The target is an energy transducer TonB family protein from Hyphomicrobiales.

Target sequence: MAHLERRKRYPPSAQSRGERGVAYVRFTIDDRGNVLSASLARSSGFAELDQEVLALVRRASPVPAPPAGANRAITAPVRFSSQ

Starting nanobody (VHH), numbered sequentially along the chain: EVQLQASGGGLVQAGGSLRLSCAASGRTFSDYIMAWFRQAPGKEREFVTAITPDGFFTSYTDSVKGRFTISRDNAKNTVYLEMNSLKPEDTAVYYCATATSDIFALYYYPKYYDYWGQGTQVTVSS

Structure prediction before any mutation:
Amino acid sequence: MAHLERRKRYPPSAQSRGERGVAYVRFTIDDRGNVLSASLARSSGFAELDQEVLALVRRASPVPAPPAGANRAITAPVRFSSQ
Amino acid sequence: EVQLQASGGGLVQAGGSLRLSCAASGRTFSDYIMAWFRQAPGKEREFVTAITPDGFFTSYTDSVKGRFTISRDNAKNTVYLEMNSLKPEDTAVYYCATATSDIFALYYYPKYYDYWGQGTQVTVSS
């Protein structure tokens, strides 16, 4: 289903400290879906969660190729929540 | 489960304005990415605009930038599309859609949306 969701990892130390939130990652892709750049558009409020979000996008490359005319700059929420 | 009901379409002259509404029934509306797509006769459904759960980020297809504005009112479980300076090429059935995934990176693809409204017809005469 969600390409990034399958690859998301909750950092164990952040999880044990109860750190949660939503980060927004902005990344650019080429015509084949290779990630060319990634940066945070909005911090989750926790450095370790933010670091995982950037690592996640790099691990997930390549993403599905974009359709013709689609914006090659993608901004996505990444939520870390407890169950 | 989310159910979506789009409304506000109609016939309008070129240069005119319309406001579409999409009411969602469901508990966690504020957790969802909301989007508008449109489909003209004989064409594929195409991305128009999307808004993130907290409204922090919006995205628009190039042909509507500066003319269309998406917004959301999480207290009313409703997303809006203000359409100004309408052109005949904006004629289409407009669909609202929502995604419930914690991560949704590819919001311009219809296949990543879990729930869809029935659509509302917008017709722009020259």

All structures here are predicted, and every verdict on binding is computed from them rather than measured.

## F104Y+Y108L+Y109E

Three mutations alter the binder's CDR3. Phe104 grazes target Ala76 and Pro77, Tyr108 lies against target Pro66, Pro67, Ala70 and Ile74, and Tyr109 meets the same two prolines while hydrogen-bonding to the target's Ala65 backbone. The variant is predicted to impair binding, so the starting design remains the reference. No reliable pose emerges; trading two rings for leucine and a charge may suit this nonpolar patch poorly.

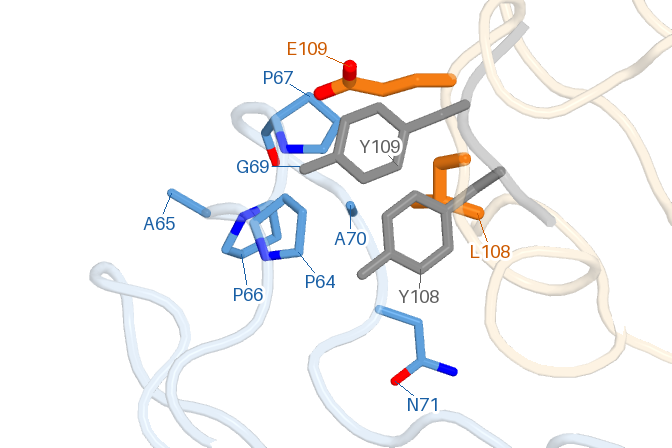
Y108L+Y109E laid onto the reference pose near target Ala65, Pro66 and Pro67, with old side chains gray, new ones orange and target residues blue. Dashes in these pictures mark polar contacts in a single prediction; the text counts only contacts that most of the models share.

## I103R+Y108D+Y109F

The same two tyrosines change along with binder Ile103, which contacts target Leu4, Glu5, Lys8 and Val78. The modelled interaction gets weaker. The binder cannot be placed with confidence, but charges at two largely hydrophobic contacts are a plausible cost.

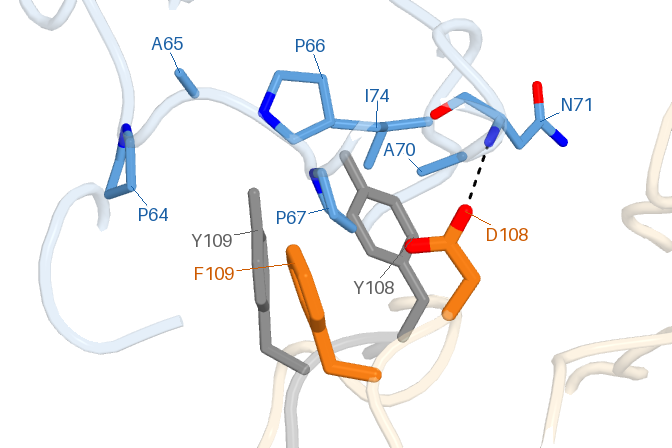
Y108D+Y109F beside target Pro66, Pro67 and Ile74.

## F56D+I103V

Binder Phe56, in CDR2, rests against target Arg42 and becomes aspartate, while Ile103 loses a methyl group. This pair is predicted to be advantageous and becomes the reference. Asp56 forms a salt bridge with Arg42, Val103 keeps its predecessor's partners and adds target Leu56, and binder Asp102 gains a salt bridge to target Arg79. Either charge pairing or a better fit could be responsible.

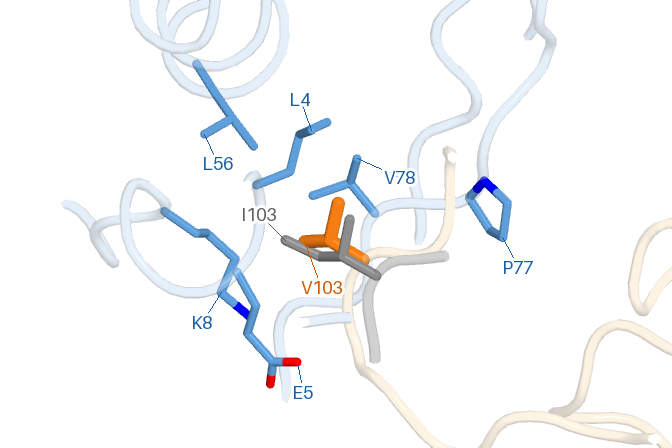
I103V among target Leu4, Glu5, Lys8, Leu56 and Val78.

## D102Y

In CDR3, Asp102 bridges target Lys8 and Arg79 and shares a backbone hydrogen bond with the latter, although it also lies near the target's acidic Glu5. Tyrosine here is computed to be unfavorable. Its contacts are uncertain, but the salt bridges probably outweigh any repulsion from Glu5.

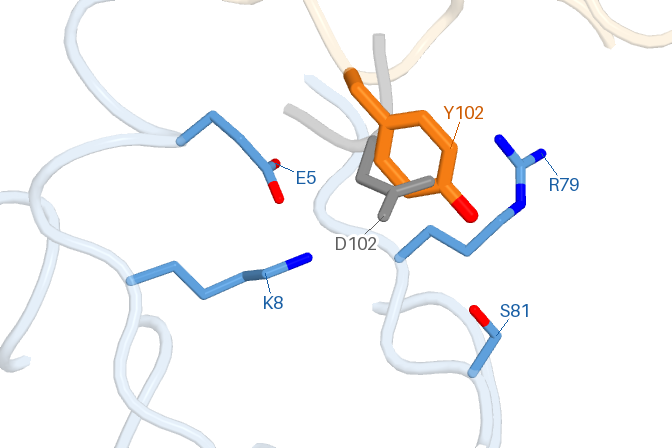
D102Y with target Glu5, Lys8 and Arg79.

## Y108R

Arginine replaces binder Tyr108, the ring against target Pro66, Pro67, Ala70 and Ile74. This single mutation is predicted to be severely damaging and leaves no dependable pose. A nonpolar patch presumably offers little compensation for stripping water from a charged group.

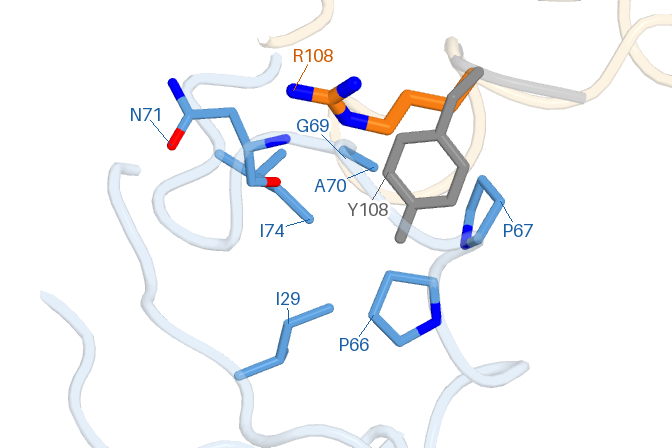
Y108R laid onto the reference pose near target Pro66, Pro67, Ala70 and Ile74.

## Y108F+Y109F

Both binder tyrosines on the target's proline-rich loop lose their hydroxyls, including Tyr109, which touches target Pro67 and hydrogen-bonds to the Ala65 backbone. The change is predicted to improve binding and is carried forward. Phe108 retains the same neighbors, while Phe109 gives up the hydrogen bond and lies against target Pro64 and Pro67. The loop seems to prefer plain hydrophobic rings, though the two contributions cannot be separated.

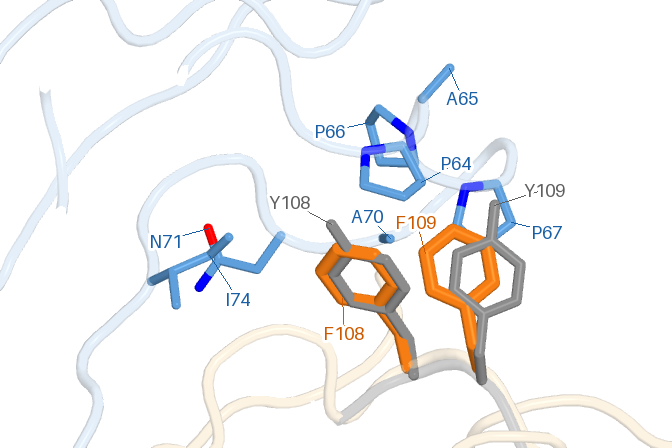
Y108F+Y109F against target Pro64, Pro66, Pro67 and Ile74.

## P53L+D56Y+F109I

Binder Pro53 only brushes target Tyr24, Pro77 and Arg79; Asp56 pairs with target Arg42; Phe109 covers target Pro64 and Pro67. Replacing all three weakens the modelled interaction. Leu53 finds no lasting partner, Tyr56 trades the salt bridge for packing with Tyr24 and Arg42 and a hydrogen bond to the target's Ala41 backbone, and Ile109 reaches only Pro67. Binder Phe57 loses Ala41, and framework hydrogen bonds to target Gly69 disappear. The new contacts apparently do not repay these losses.

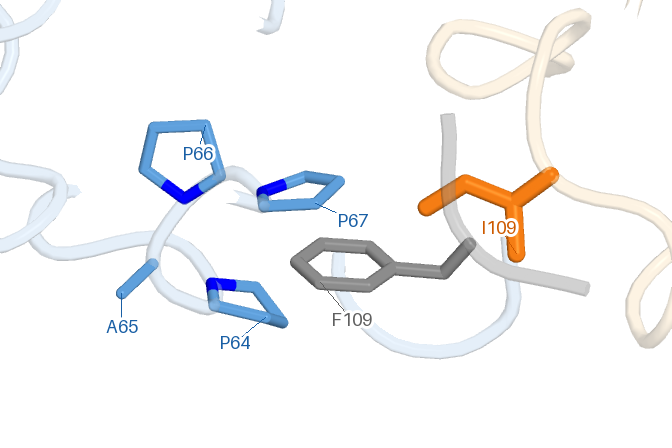
F109I beside target Pro64 through Pro67.

## L106N+Y112A

In CDR3, Leu106 sits against target His3, Val63 and Pro64, and Tyr112 against target Met1. Making the first polar and truncating the second is computed to be highly unfavorable. No trustworthy pose results, and lost hydrophobic contact at either position could be the cause.

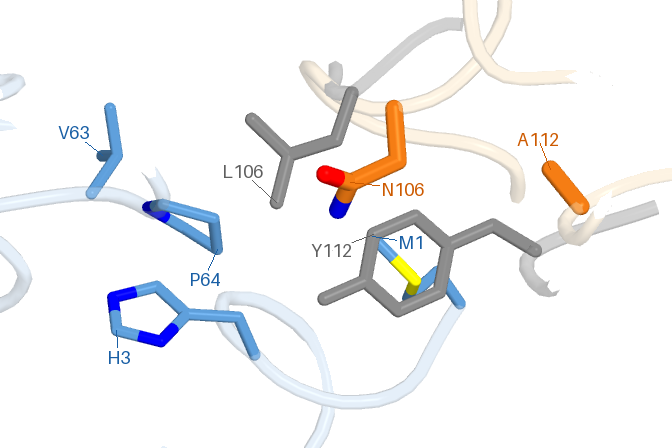
L106N+Y112A with target Met1, His3, Val63 and Pro64.

## D54W+S59P+Y107K

Binder Asp54 hydrogen-bonds to target Tyr24 and pairs with Arg42, while binder Ser59 skims target Asn71 and Tyr107 leans on target Ile74. With these mutations the modelled interaction gets much weaker, and the binder's placement becomes uncertain. Tryptophan's bulk, proline's backbone constraint and a charge beside Ile74 are all possible causes.

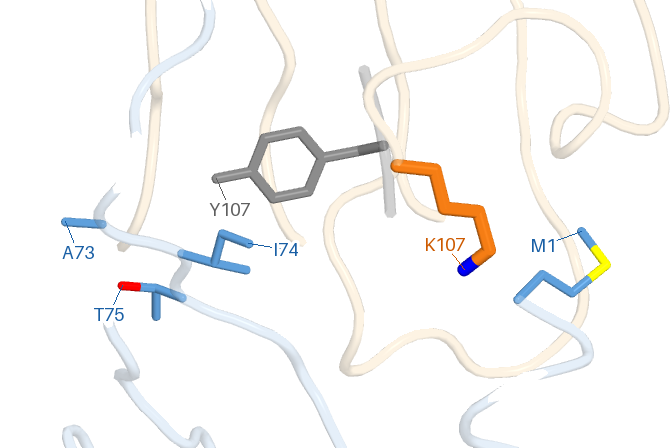
Y107K laid onto the reference pose near target Ala73, Ile74 and Thr75.

## S59R+D102W+Y112K

Positive charges replace binder Ser59, near target Asn71, and Tyr112, on target Met1, while tryptophan replaces the salt-bridging Asp102. The variant is predicted to impair binding greatly. Its geometry is unresolved, but the outcome is consistent with a need for the acid at 102, possibly compounded by the other mutations.

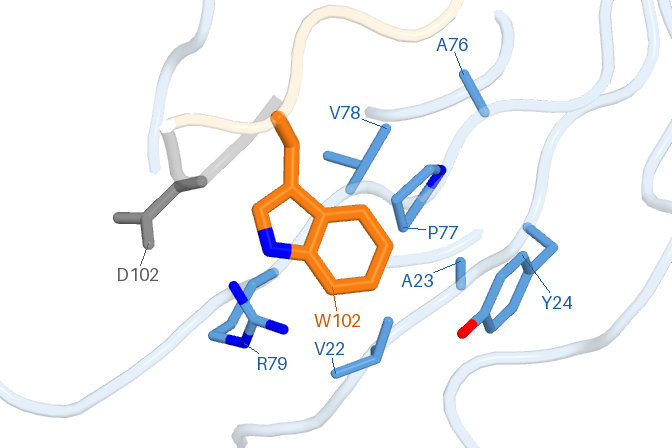
D102W laid onto the reference pose near target Tyr24, Pro77 and Arg79.

## Y107G+F109V

Two CDR3 rings are removed: Tyr107 from target Ile74, and Phe109 from target Pro64 and Pro67. This is predicted to be very damaging, and no convincing complex forms. Smaller residues probably cover less nonpolar surface, and glycine may also loosen the loop.

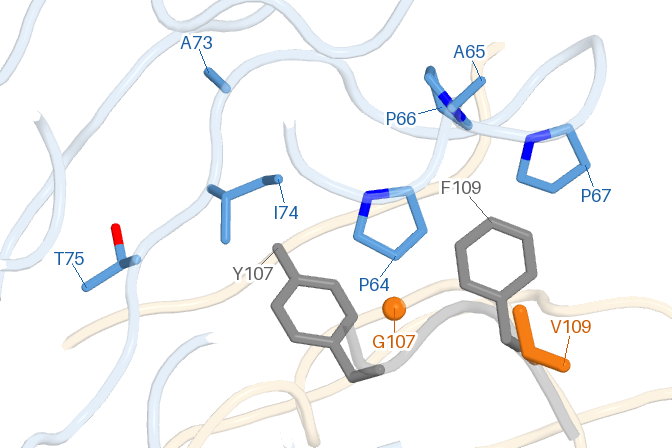
Y107G+F109V with target Pro64, Pro67 and Ile74.

## D31S+F109M

Asp31 in CDR1, linked to target Arg79 by a backbone hydrogen bond, becomes serine, and Phe109 on the target's prolines becomes methionine. The computed effect is strongly unfavorable, with no reliable pose. A flexible chain may replace the flat ring poorly, although losing an acid near Arg79 could also matter.

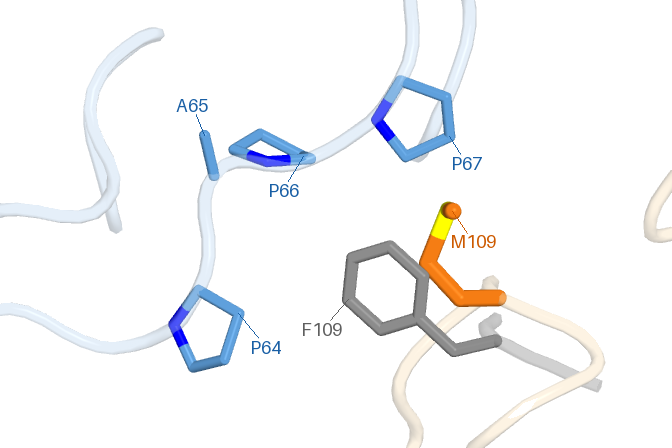
F109M beside target Pro64 through Pro67.

## F104N

Binder Phe104, in marginal contact with target Ala76 and Pro77, becomes asparagine. The modelled interaction gets stronger, making this variant the reference. Asn104 is just as marginal. Elsewhere, binder Ile33 gains contact with Pro77, while Val103 loses target Lys8 and Leu56 and Thr61 loses its hydrogen bond to target Gly69. These contacts do not readily explain the gain.

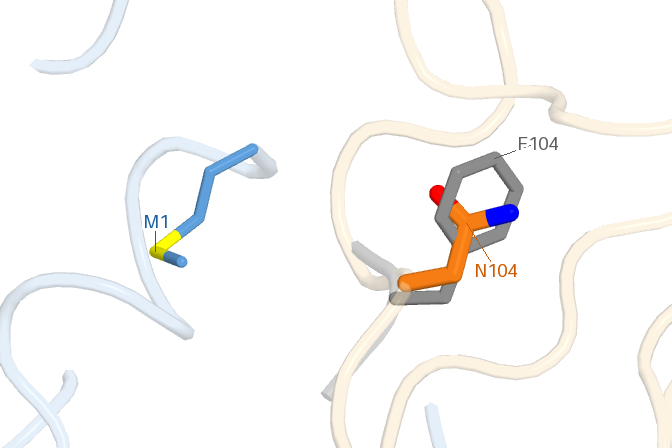
F104N with target Met1.

## D54G

Glycine removes the side chain of binder Asp54, which hydrogen-bonds to target Tyr24 and forms a salt bridge with Arg42. The mutation is predicted to be tolerated, with no clear change, and the reference keeps Asp54. Gly54 scarcely reaches Tyr24. The lost interactions may be worth little because binder Asp56 can already pair with Arg42.

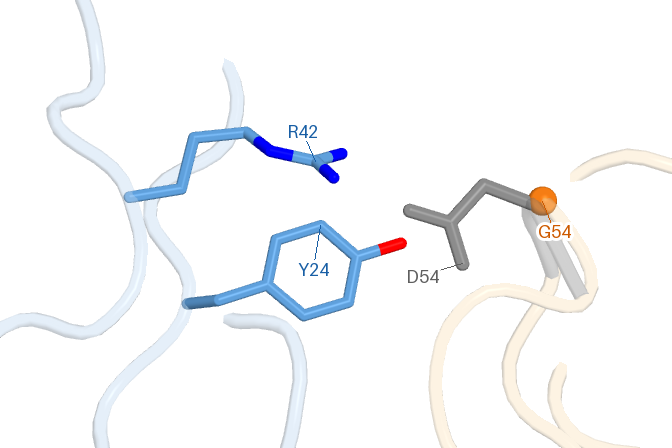
D54G with target Tyr24 and Arg42.

## D31Q+D54L+D102I

Three binder acids become neutral: Asp31 beside target Arg79, Asp54 beside target Tyr24 and Arg42, and Asp102 beside target Lys8 and Arg79. Binding is predicted to be badly impaired, and the pose is indeterminate. The earlier single mutations make Asp102 a leading suspect, without excluding the others.

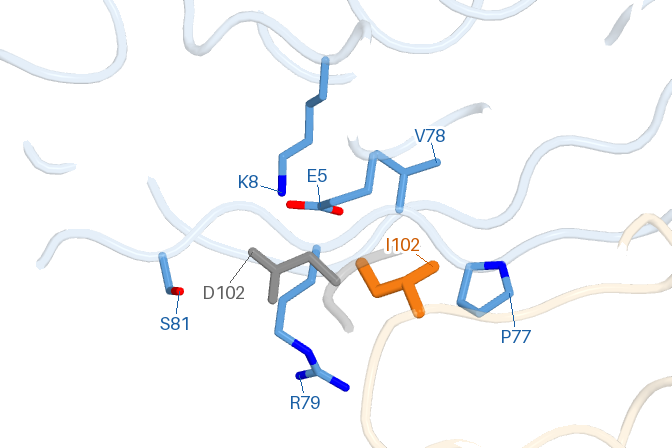
D102I among target Glu5, Lys8 and Arg79.

## A105L+Y107I

In CDR3, Ala105 touches target Phe27 and Tyr107 touches target Ile74. Branched aliphatic replacements are computed to be unfavorable. Both contacts survive, Leu105 adds target Val57, and the binder regains target Leu56 and Gly69. However, binder Ile33 loses target Pro77, and Ser101 loses a hydrogen bond to target Glu5. The new shapes may shift the loop, so that added contact in one place costs fit in another.

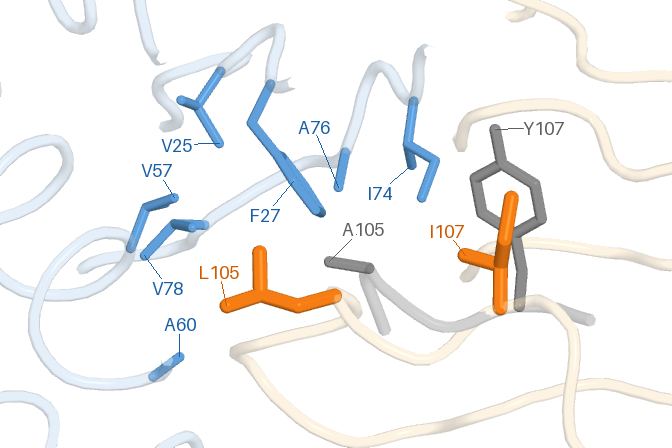
A105L+Y107I near target Phe27, Val57 and Ile74.

## V103I+F108Y

Two binder positions return to their starting residues: Val103, against target Leu4, Glu5 and Val78, and Phe108, on the proline-rich patch. The modelled interaction becomes far weaker. Ile103 adds target Lys8 and Tyr108 keeps the same neighbors; elsewhere the binder gains a hydrogen bond to target Gly69 but loses target Pro77 and Ala2. Such modest shifts hardly explain so large an effect, though the extra methyl or hydroxyl may fit poorly.

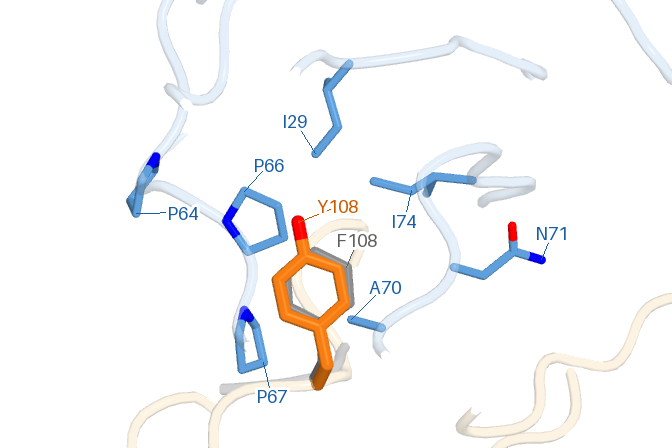
F108Y against target Pro66, Pro67, Ala70 and Ile74.

## D54G+A99S+P110A

Binder Asp54, the partner of target Tyr24 and Arg42, again becomes glycine, now with mutations at Ala99 and Pro110, two CDR3 residues without persistent target contact. The combination is predicted to be advantageous and becomes the reference. Gly54 only grazes Tyr24, and neither Ser99 nor Ala110 engages the target steadily. Since D54G alone is neutral, an indirect effect on CDR3 shape is plausible, but the contacts offer no explanation.

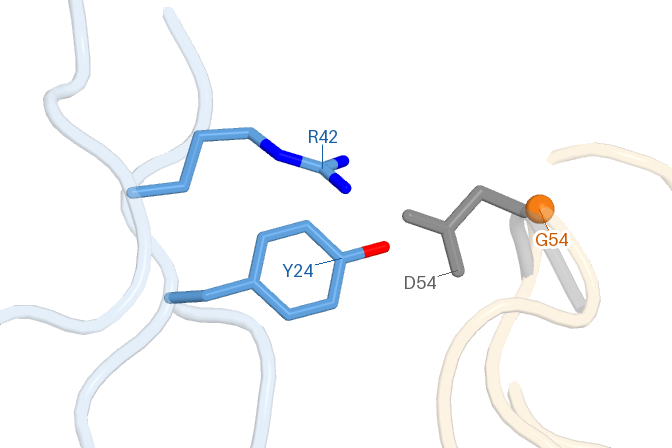
D54G beside target Tyr24 and Arg42.

## G54F+D102Y

Aromatic rings replace binder Gly54, near target Tyr24, and Asp102, which bridges target Lys8 and Arg79. The pair is predicted to be severely damaging. Phe54 meets Tyr24, Tyr102 keeps the backbone bond and packing with Arg79, and backbone hydrogen bonds to target Glu5 appear. The salt bridges are gone, however, which is the likeliest cost given the result of D102Y alone.

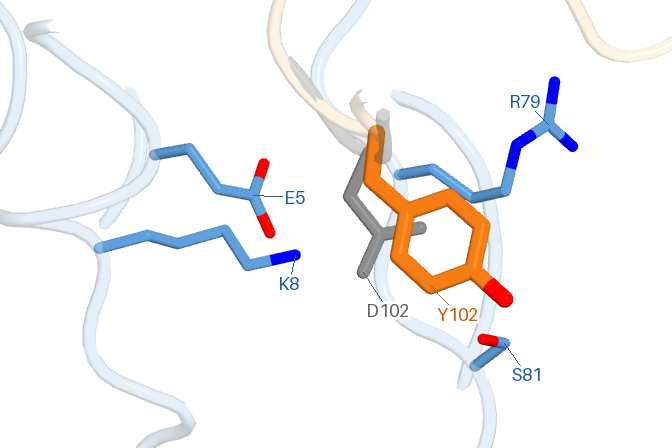
D102Y among target Glu5, Lys8 and Arg79.

## What the target wants

The best design is the reference established by D54G+A99S+P110A, which also carries F56D+I103V+F104N+Y108F+Y109F. It is predicted to bind far better than the starting nanobody, through a confidently modelled interface.

Final sequence: EVQLQASGGGLVQAGGSLRLSCAASGRTFSDYIMAWFRQAPGKEREFVTAITPGGDFTSYTDSVKGRFTISRDNAKNTVYLEMNSLKPEDTAVYYCATSTSDVNALYFFAKYYDYWGQGTQVTVSS

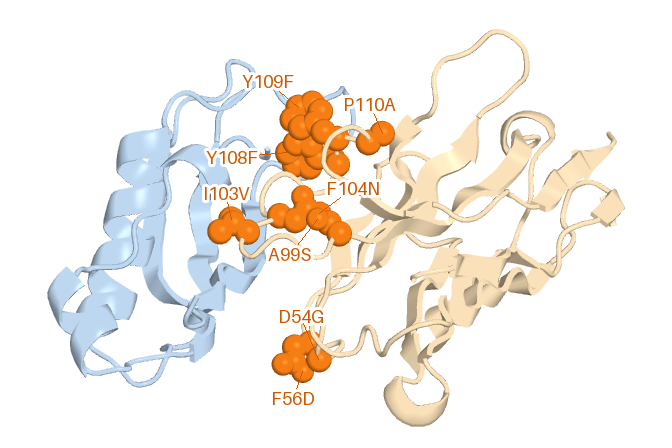
The final complex, with the target pale blue, the binder pale orange and side chains that differ from the start as orange spheres.

The predictions favor an interface carried mainly by CDR3. Binder position 102 calls for aspartate between target Lys8 and Arg79, its backbone bonded to Arg79. A hydrophobic stretch follows: compact Val103 against target Leu4 and Val78, small Ala105 on target Phe27, Leu106 by target His3, Leu4 and Val63, and Tyr107 on target Ile74. Phenylalanines at 108 and 109 cover the target's proline-rich loop. In CDR2, the favored design pairs Asp56 with target Arg42 and sets Phe57 against target Tyr24 and Thr75. Many of these preferences come from combined mutations and are less certain individually.

Positions with slight contact need no bulk: asparagine is favored over phenylalanine at 104, and glycine suffices at 54. The predictions argue against replacing the acid at 102, putting charge at 108 and, more tentatively, making the other hydrophobic contacts polar or removing the rings at 107 and 109. They also give no reason to enlarge a side chain merely to add contacts.